Side-chain swaps in a nanobody against a Polyangium fumosum helix bundle

The target is a four helix bundle protein from Polyangium fumosum.

Target sequence: MPACSGGARPSRPRRPRASRSGRLRAVRGFASQPCTTLRARAWDRGPRSGKEVAMALKIYSVTIEMLRRLRPVIEKIGGKDANLADQLRRAATSVPLNLHEGAYSQGRNERARWHTAMGSAAEVRACLDVAEALGYVEAVDHGLRDSLDHIIATLYRLTQR

Starting nanobody, numbered sequentially along the chain: QVKLQESGGGLVQPGESLTLSCAVSVRSFKILEMGWYRQAPGKQREMVASIFILDFEDYLDSVKGRFTVSRDNTKNTVKLQMNSLKPEDTAIYYCNAGVSRDNKYESYWGQGTQVTVSS

Modelled complex:
């Protein structure tokens, strides 16, 4: 069930715990119609869009785990450079929020949200590079870096240039 | 420079198996994703199987259970084991690698190898 909110990034602030539960079950309504007609119309609507949503939902948990791993890093950076810590925090939280919003949007707003998520993920990587270069933290854990790289690779596919 | 070289294509009978292999030669790049795409005459190129840096695998629905992607990080090689081949699997198969250096993600492609499943 795609969300209709389309806007640019309205979900970021104050997005109430959008847990209206349930991934609505699915858009399987097509099953109630004659199979031939439903198959033809579902086929015409672009299985690619459904595959893209499934891919986005697959990595959502990876993005949440990334936040969990980033928390102590952000705290350590914040003890030395509050501005960089704020920048990292904003970019990191933007990733799952825009990924989730894009999965429930329709049409061109979907890709715009995923483009934003990709830019935010690249910014997370840049903030970590800066923090390491300035000596605020030691080399960031390889698992965290690999998760971030996985997120970026997946978003690159979703946003195709 | 990033170079990709496919091998293992050929002509087979329905129900038979093939293994495609792709050697990925990179310097100063981190490989984030390796995989296989295919393009049949008159059709758009489609992703068949890929494997990400965290070993997550992604498959085209029509090949799940029949095809398996794997990689050997010591040789930077990605393989596609294709079992129970069908005539509709006939296509040119392309190796693909997504790589990163610094903050730049780039995608590179092989030249392609023909797979033909006779009917």
């Amino acid at each position: 069930m795609p969300a209709c909110s389309g806007g640019a990034r309205p979900s970021r602030p104050r997005r109430p715990r959008a847990s209206r539960s349930g991934r609505l079950r699915a858009v399987r309504g097509f099953a109630s119609q004659p199979c031939t007609t439903l198959r033809a119309r579902a086929w015409d609507r672009g299985p690619r869009s459904g595959k893209e949503v499934a891919m986005a939902l697959k990595i959502y948990s990876v993005t949440i785990e990334m936040l969990r791993r980033l928390r102590p890093v952000i705290e350590k950076i914040g003890g030395k450079d509050a501005n960089l810590a704020d920048q990292l925090r904003r970019a990191a939280t933007s990733v799952p929020l825009n990924l989730h919003e894009g999965a429930y949007s329709q049409g061109r707003n979907e890709r715009a949200r995923w483009h934003t998520a990709m830019g935010s993920a690249a910014e997370v990587r840049a903030c970590l590079d800066v923090a390491e270069a300035l000596g605020y933290v030691e080399a960031v854990d390889h698992g965290l870096r690999d998760s971030l790289d996985h997120i970026i690779a997946t978003l690159y596919r979703l946003t195709q240039r | 420079q990033v170079k990709l070289q496919e091998s293992g294509g050929g002509l087979v009978q329905p129900g038979e198996s093939l293994t495609l292999s792709c050697a990925v030669s990179v310097r100063s790049f981190k490989i984030l994703e390796m995989g296989w795409y295919r393009q049949a005459p008159g059709k758009q190129r489609e992703m068949v199987a890929s494997i990400f840096i965290l070993d997550f695998e992604d498959y085209l629905d029509s090949v799940k259970g029949r095809f398996t992607v794997s990689r050997d990080n010591t040789k930077n090689t990605v393989k596609l084991q294709m079992n129970s081949l069908k005539p509709e699997d006939t296509a040119i198969y392309y190796c693909n690698a997504g790589v990163s250096r610094d903050n730049k993600y780039e995608s590179y492609w092989g030249q392609g190898t023909q797979v033909t499943v006779s009917s």

All structures and binding effects described here are computed, and none has been measured.

The first round combines F52I and F56N in the nanobody's CDR2, and the pair is predicted to destabilize the complex greatly. Phe52 originally lies against the target's His150, Ala153 and Arg157, and Phe56 against its Val62 and His150. The variant has no reliable pose. Losing both rings probably strips the cover from His150, although their effects cannot be separated.

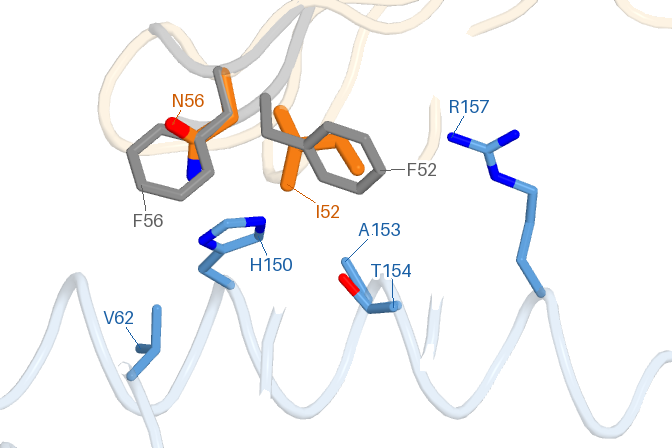
F52I and F56N overlaid on the earlier pose, with old side chains gray, new ones orange and target residues, including Val62, His150 and Arg157, blue. Throughout, dashed lines are the polar contacts of just the one model drawn; the text follows the consensus of the predictions, so the two can differ.

With L32I in CDR1 and Y105G in CDR3, the nanobody is expected to be a much weaker binder. Leu32 and Tyr105 share the target's Ala153 and reach its Asp149 and Tyr156, respectively. Altered branching or the missing ring could explain why the variant cannot be placed with confidence.

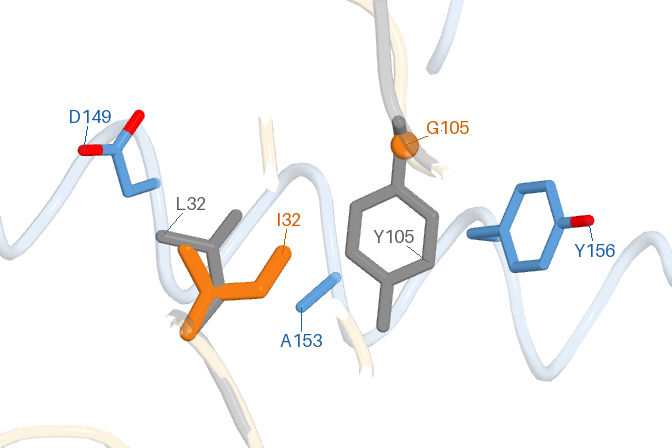
L32I and Y105G overlaid on the earlier pose beside target Asp149, Ala153 and Tyr156.

The CDR2 swap D58Y is predicted to stabilize the complex and becomes the best design so far. Asp58 gives up a salt bridge to the target's Arg157, while the tyrosine rests against its Met55 and Lys58. As the pose shifts, nanobody Met47 meets target Lys51, and Phe52 trades Arg157 for Met55 and Thr154. Covering these long side chains apparently outweighs the lost charge pair.

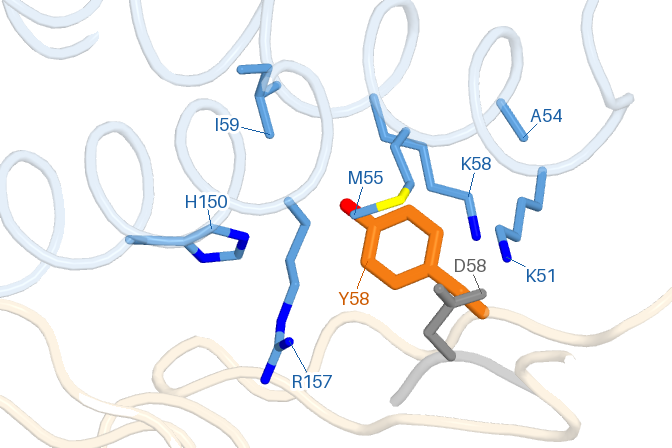
D58Y with target Lys51, Met55, Lys58 and Arg157.

Adding S107D in CDR3 is expected to give a far weaker binder. Ser107 only grazes the target's Arg157, and an aspartate might seem a natural partner for it. No dependable pose emerges, however, and the contacts do not explain why.

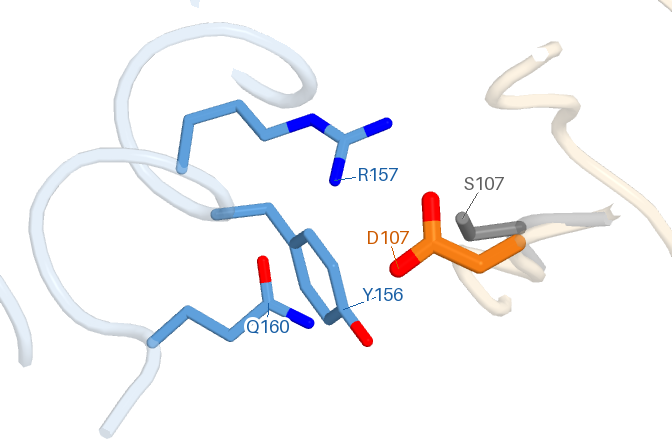
S107D overlaid on the earlier pose near target Tyr156, Arg157 and Gln160.

Together, Y58D and Y105F are predicted to destabilize the complex. Asp58 recovers its bridge to the target's Arg157 but abandons Met55 and Lys58, while Phe105 keeps target Tyr156 and exchanges Ala153 for Arg125 and Ile152. Undoing the earlier gain may be enough to explain the decline.

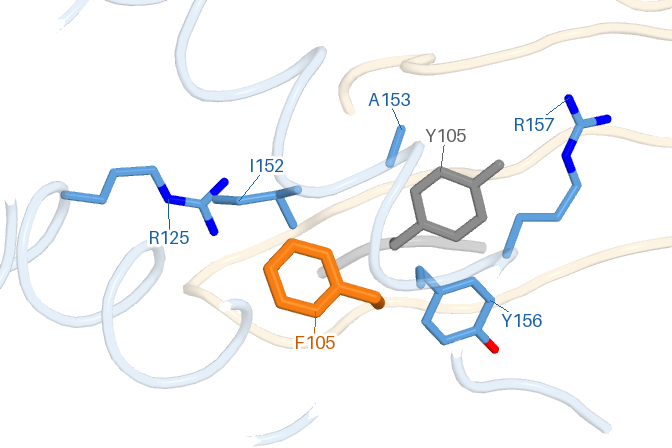
Y105F with target Arg125, Ile152, Ala153 and Tyr156.

The next round pairs F52S with N103Y in CDR3, and a much weaker binder is expected. Serine removes the ring that spans the target's Met55, His150, Ala153 and Thr154, and tyrosine replaces an amide hydrogen-bonded to its Arg125. Either could account for the lack of a credible pose.

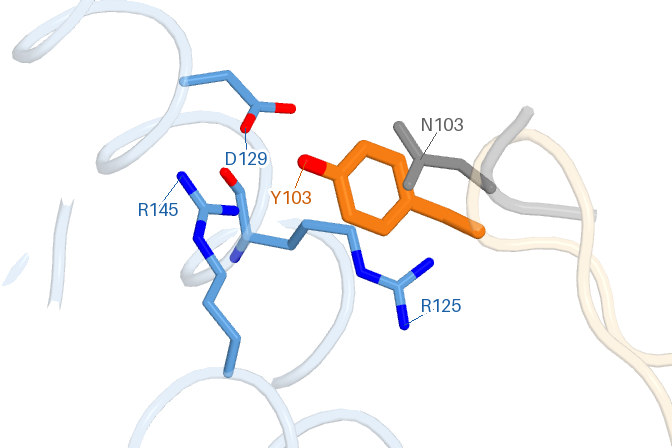
N103Y overlaid on the earlier pose near target Arg125, Asp129 and Arg145.

L32N is predicted to destabilize the complex severely, leaving its arrangement uncertain. Leucine fits against the target's Asp149 and Ala153. Asparagine is similar in size but polar, so this spot seems to need a hydrocarbon surface.

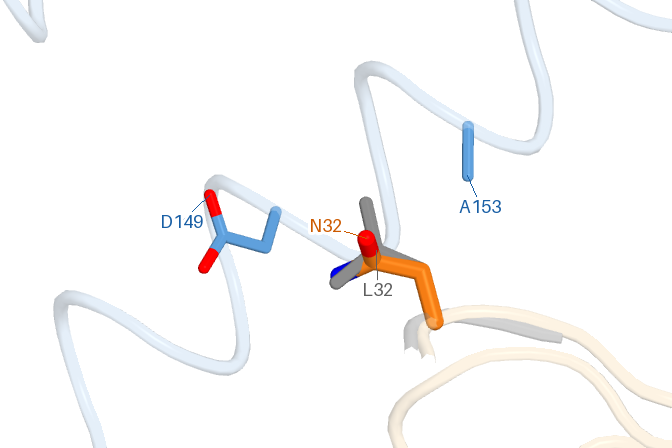
L32N overlaid on the earlier pose beside target Asp149 and Ala153.

F52S alone is also expected to make a far weaker binder, again without a trustworthy pose. This swap therefore suffices for a large loss without N103Y. A small hydroxyl side chain presumably cannot fill the space between the target's Met55 and the helix bearing His150.

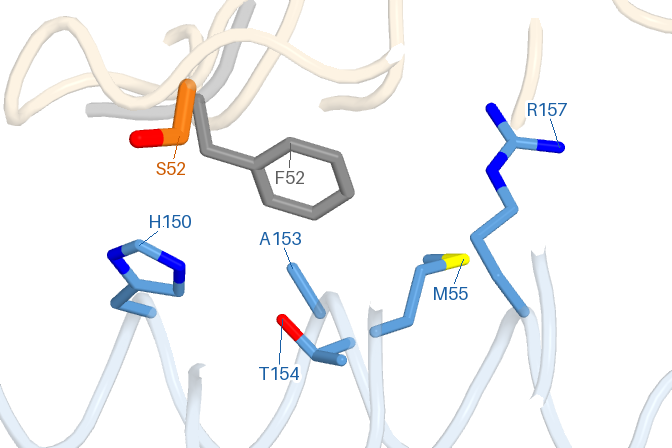
F52S overlaid on the earlier pose among target Met55, His150, Ala153 and Thr154.

Y105I is predicted to stabilize the complex and is carried forward. Isoleucine touches the same target residues as the tyrosine, Ala153 and Tyr156, so the contacts alone do not explain the gain. A compact aliphatic group may simply fit more closely.

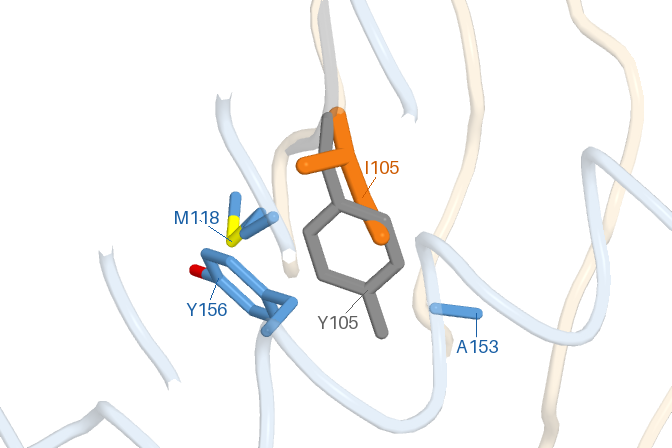
Y105I beside target Ala153 and Tyr156, with the old nanobody overlaid on the new pose.

With D102G and S107D in CDR3, the nanobody is expected to be a stronger binder, and both swaps are kept. Asp102 has no lasting target contact, whereas the Gly102 backbone hydrogen-bonds to the target's Arg125. Asp107 forms a salt bridge with target Arg157, and a shift in pose brings nanobody Glu33, Ser50 and Tyr58 to target Lys51. Since S107D fared badly earlier, its effect may depend on Gly102 or Ile105, and neither new swap can take sole credit.

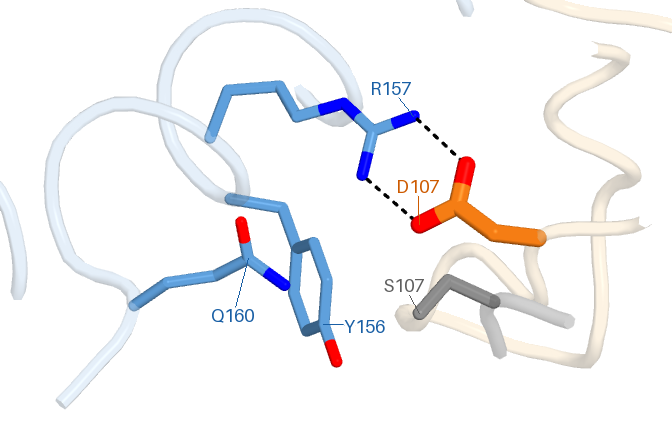
S107D with target Tyr156, Arg157 and Gln160.

A further CDR3 pair, G98L and S100R, is predicted to stabilize the complex and joins the best design so far. Gly98 only brushes the target's Arg157, but leucine covers Ala153, Tyr156 and Arg157. Ser100 has no persistent partner, whereas arginine forms a salt bridge with target Asp149, despite lying near the like charge of Arg125. The pose shifts, costing Glu33 and Ser50 their bonds to target Lys51 and returning Phe52 to Thr154 and Arg157. Filled space and charge pairing may both contribute.

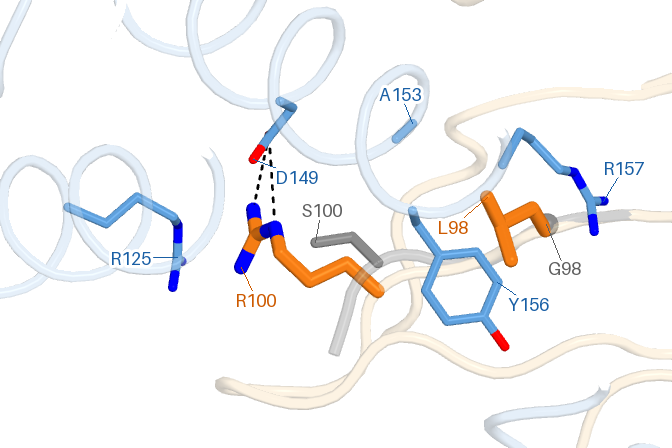
G98L and S100R near target Arg125, Asp149, Ala153, Tyr156 and Arg157, with the old nanobody overlaid on the new pose.

L32W is expected to yield a much weaker binder, for which no convincing pose is found. The indole is probably too large for leucine's place against the target's Asp149 and Ala153. Taken with L32N, this suggests that both size and nonpolar character matter here.

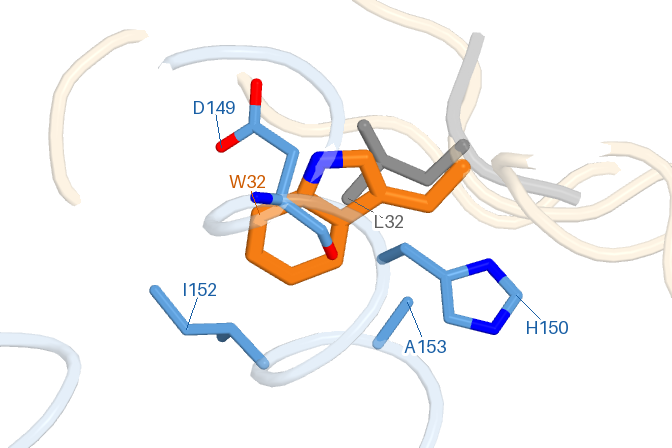
L32W overlaid on the earlier pose near target Asp149, His150, Ile152 and Ala153.

L98Y is predicted to destabilize the complex sharply. Tyrosine retains the target's Tyr156 and Arg157 but loses Ala153 as the pose moves. The site accommodates glycine or leucine, so the long, rigid ring may keep the loop from settling against the helix.

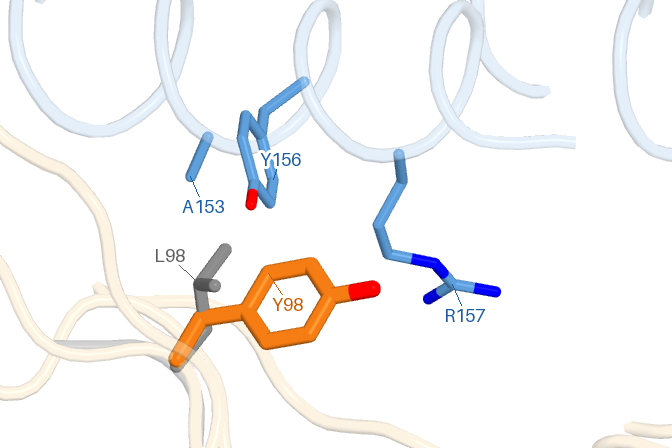
L98Y with target Ala153, Tyr156 and Arg157.

The CDR2 swap L54Y is expected to produce a far weaker binder. Leucine touches the target's Val62, Asp146 and His150, while tyrosine keeps only Asp146 and hydrogen-bonds to the backbone of Gly143. The pose shifts, and nanobody Phe52, Phe56 and Arg100 each lose a contact. The new bond seems poor compensation for the disturbed fit.

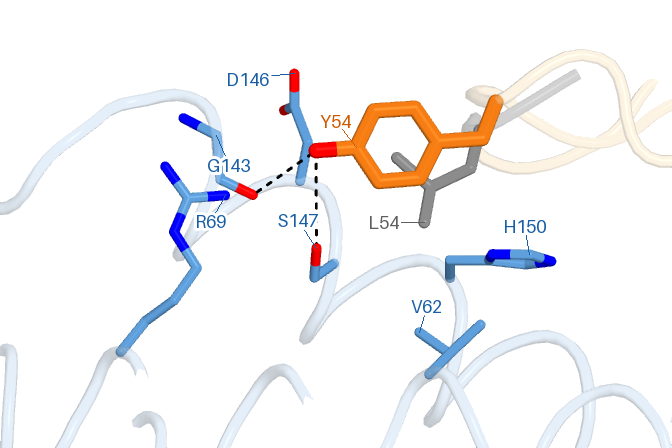
L54Y with target Val62, Gly143, Asp146 and His150.

Combining L54Y with D55G is likewise predicted to destabilize the complex greatly. Tyr54 now hydrogen-bonds to the target's Asp146 as well as Gly143, but still misses Val62 and His150. Nanobody position 55 has no stable target contact as either residue, and any flexibility from glycine appears not to help the ring fit.

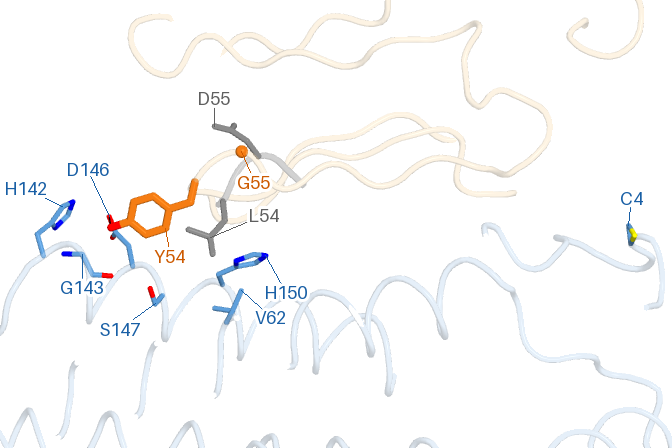
L54Y and D55G near target Val62, Gly143, Asp146 and His150.

F52Y leaves predicted stability about unchanged and is not adopted. In a shifted pose, tyrosine holds the target's His150, Ala153 and Thr154 while releasing Met55 and Arg157. Unlike serine, it preserves the ring, which appears to be the important feature.

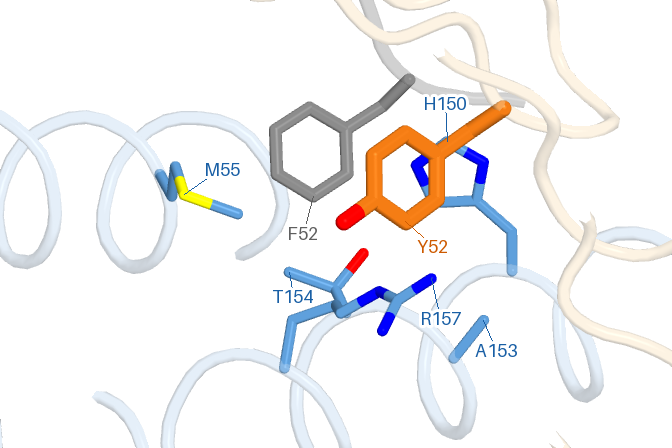
F52Y among target Met55, His150, Ala153, Thr154 and Arg157.

With N96D in CDR3, the nanobody is expected to bind about as well as before, so Asn96 stays. The pose shifts, and a hydrogen bond to the target's Arg157 becomes a salt bridge. That arginine already pairs with nanobody Glu33 and Asp107, so another acid may add little.

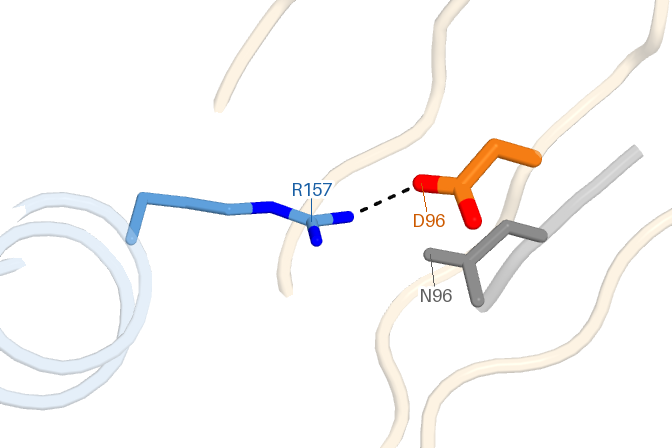
N96D beside target Arg157.

The pair N103S and Y108A is predicted to have little effect on stability and is not retained. Ser103 merely skims the target's Arg125, to which Asn103 hydrogen-bonds, and neither residue at nanobody position 108 engages the target consistently. The shifted pose also loosens Arg100 and Ile105, yet the lost contacts seem dispensable.

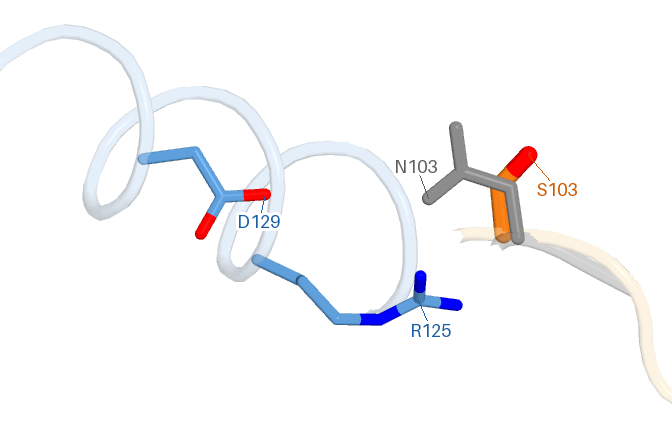
N103S with target Arg125 and Asp129.

The best design overall carries D58Y, G98L, S100R, D102G, Y105I and S107D. It has a confidently modelled interface and is expected to be a much stronger binder than the starting nanobody.

Final sequence: QVKLQESGGGLVQPGESLTLSCAVSVRSFKILEMGWYRQAPGKQREMVASIFILDFEYYLDSVKGRFTVSRDNTKNTVKLQMNSLKPEDTAIYYCNALVRRGNKIEDYWGQGTQVTVSS

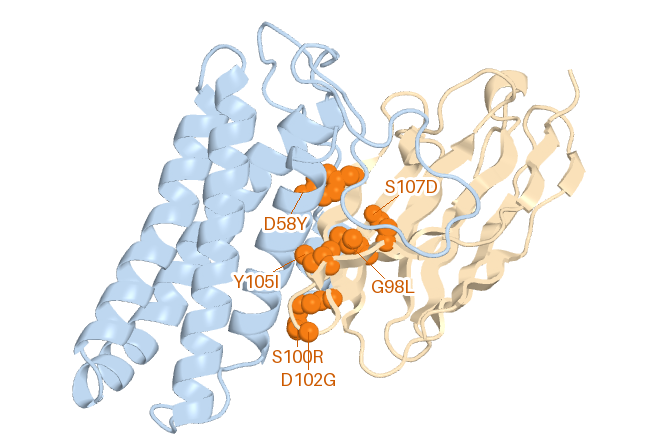
The final complex, with the target pale blue, the nanobody pale orange and side chains that differ from the start as orange spheres.

The predictions favor closely fitted, largely nonpolar cover along the target helix from Asp146 to Arg157. On the nanobody, this means an aromatic ring at position 52, leucines at 32, 54 and 98, and isoleucine at 105. Phe56 adds cover over the target's Val62 and His150, and tyrosine at 58 extends the interface to its Lys51, Met55 and Lys58.

Charged partners surround this core in the favored design. Nanobody Lys30 pairs with target Asp146 and Asp149, Arg100 with Asp149, and Glu33 and Asp107 with Arg157, although Asp107 appears useful only in the right surroundings. The predictions argue against serine at 52, asparagine or tryptophan at 32, and tyrosine at 54 or 98, and they give no reason to add another acid beside the target's Arg157.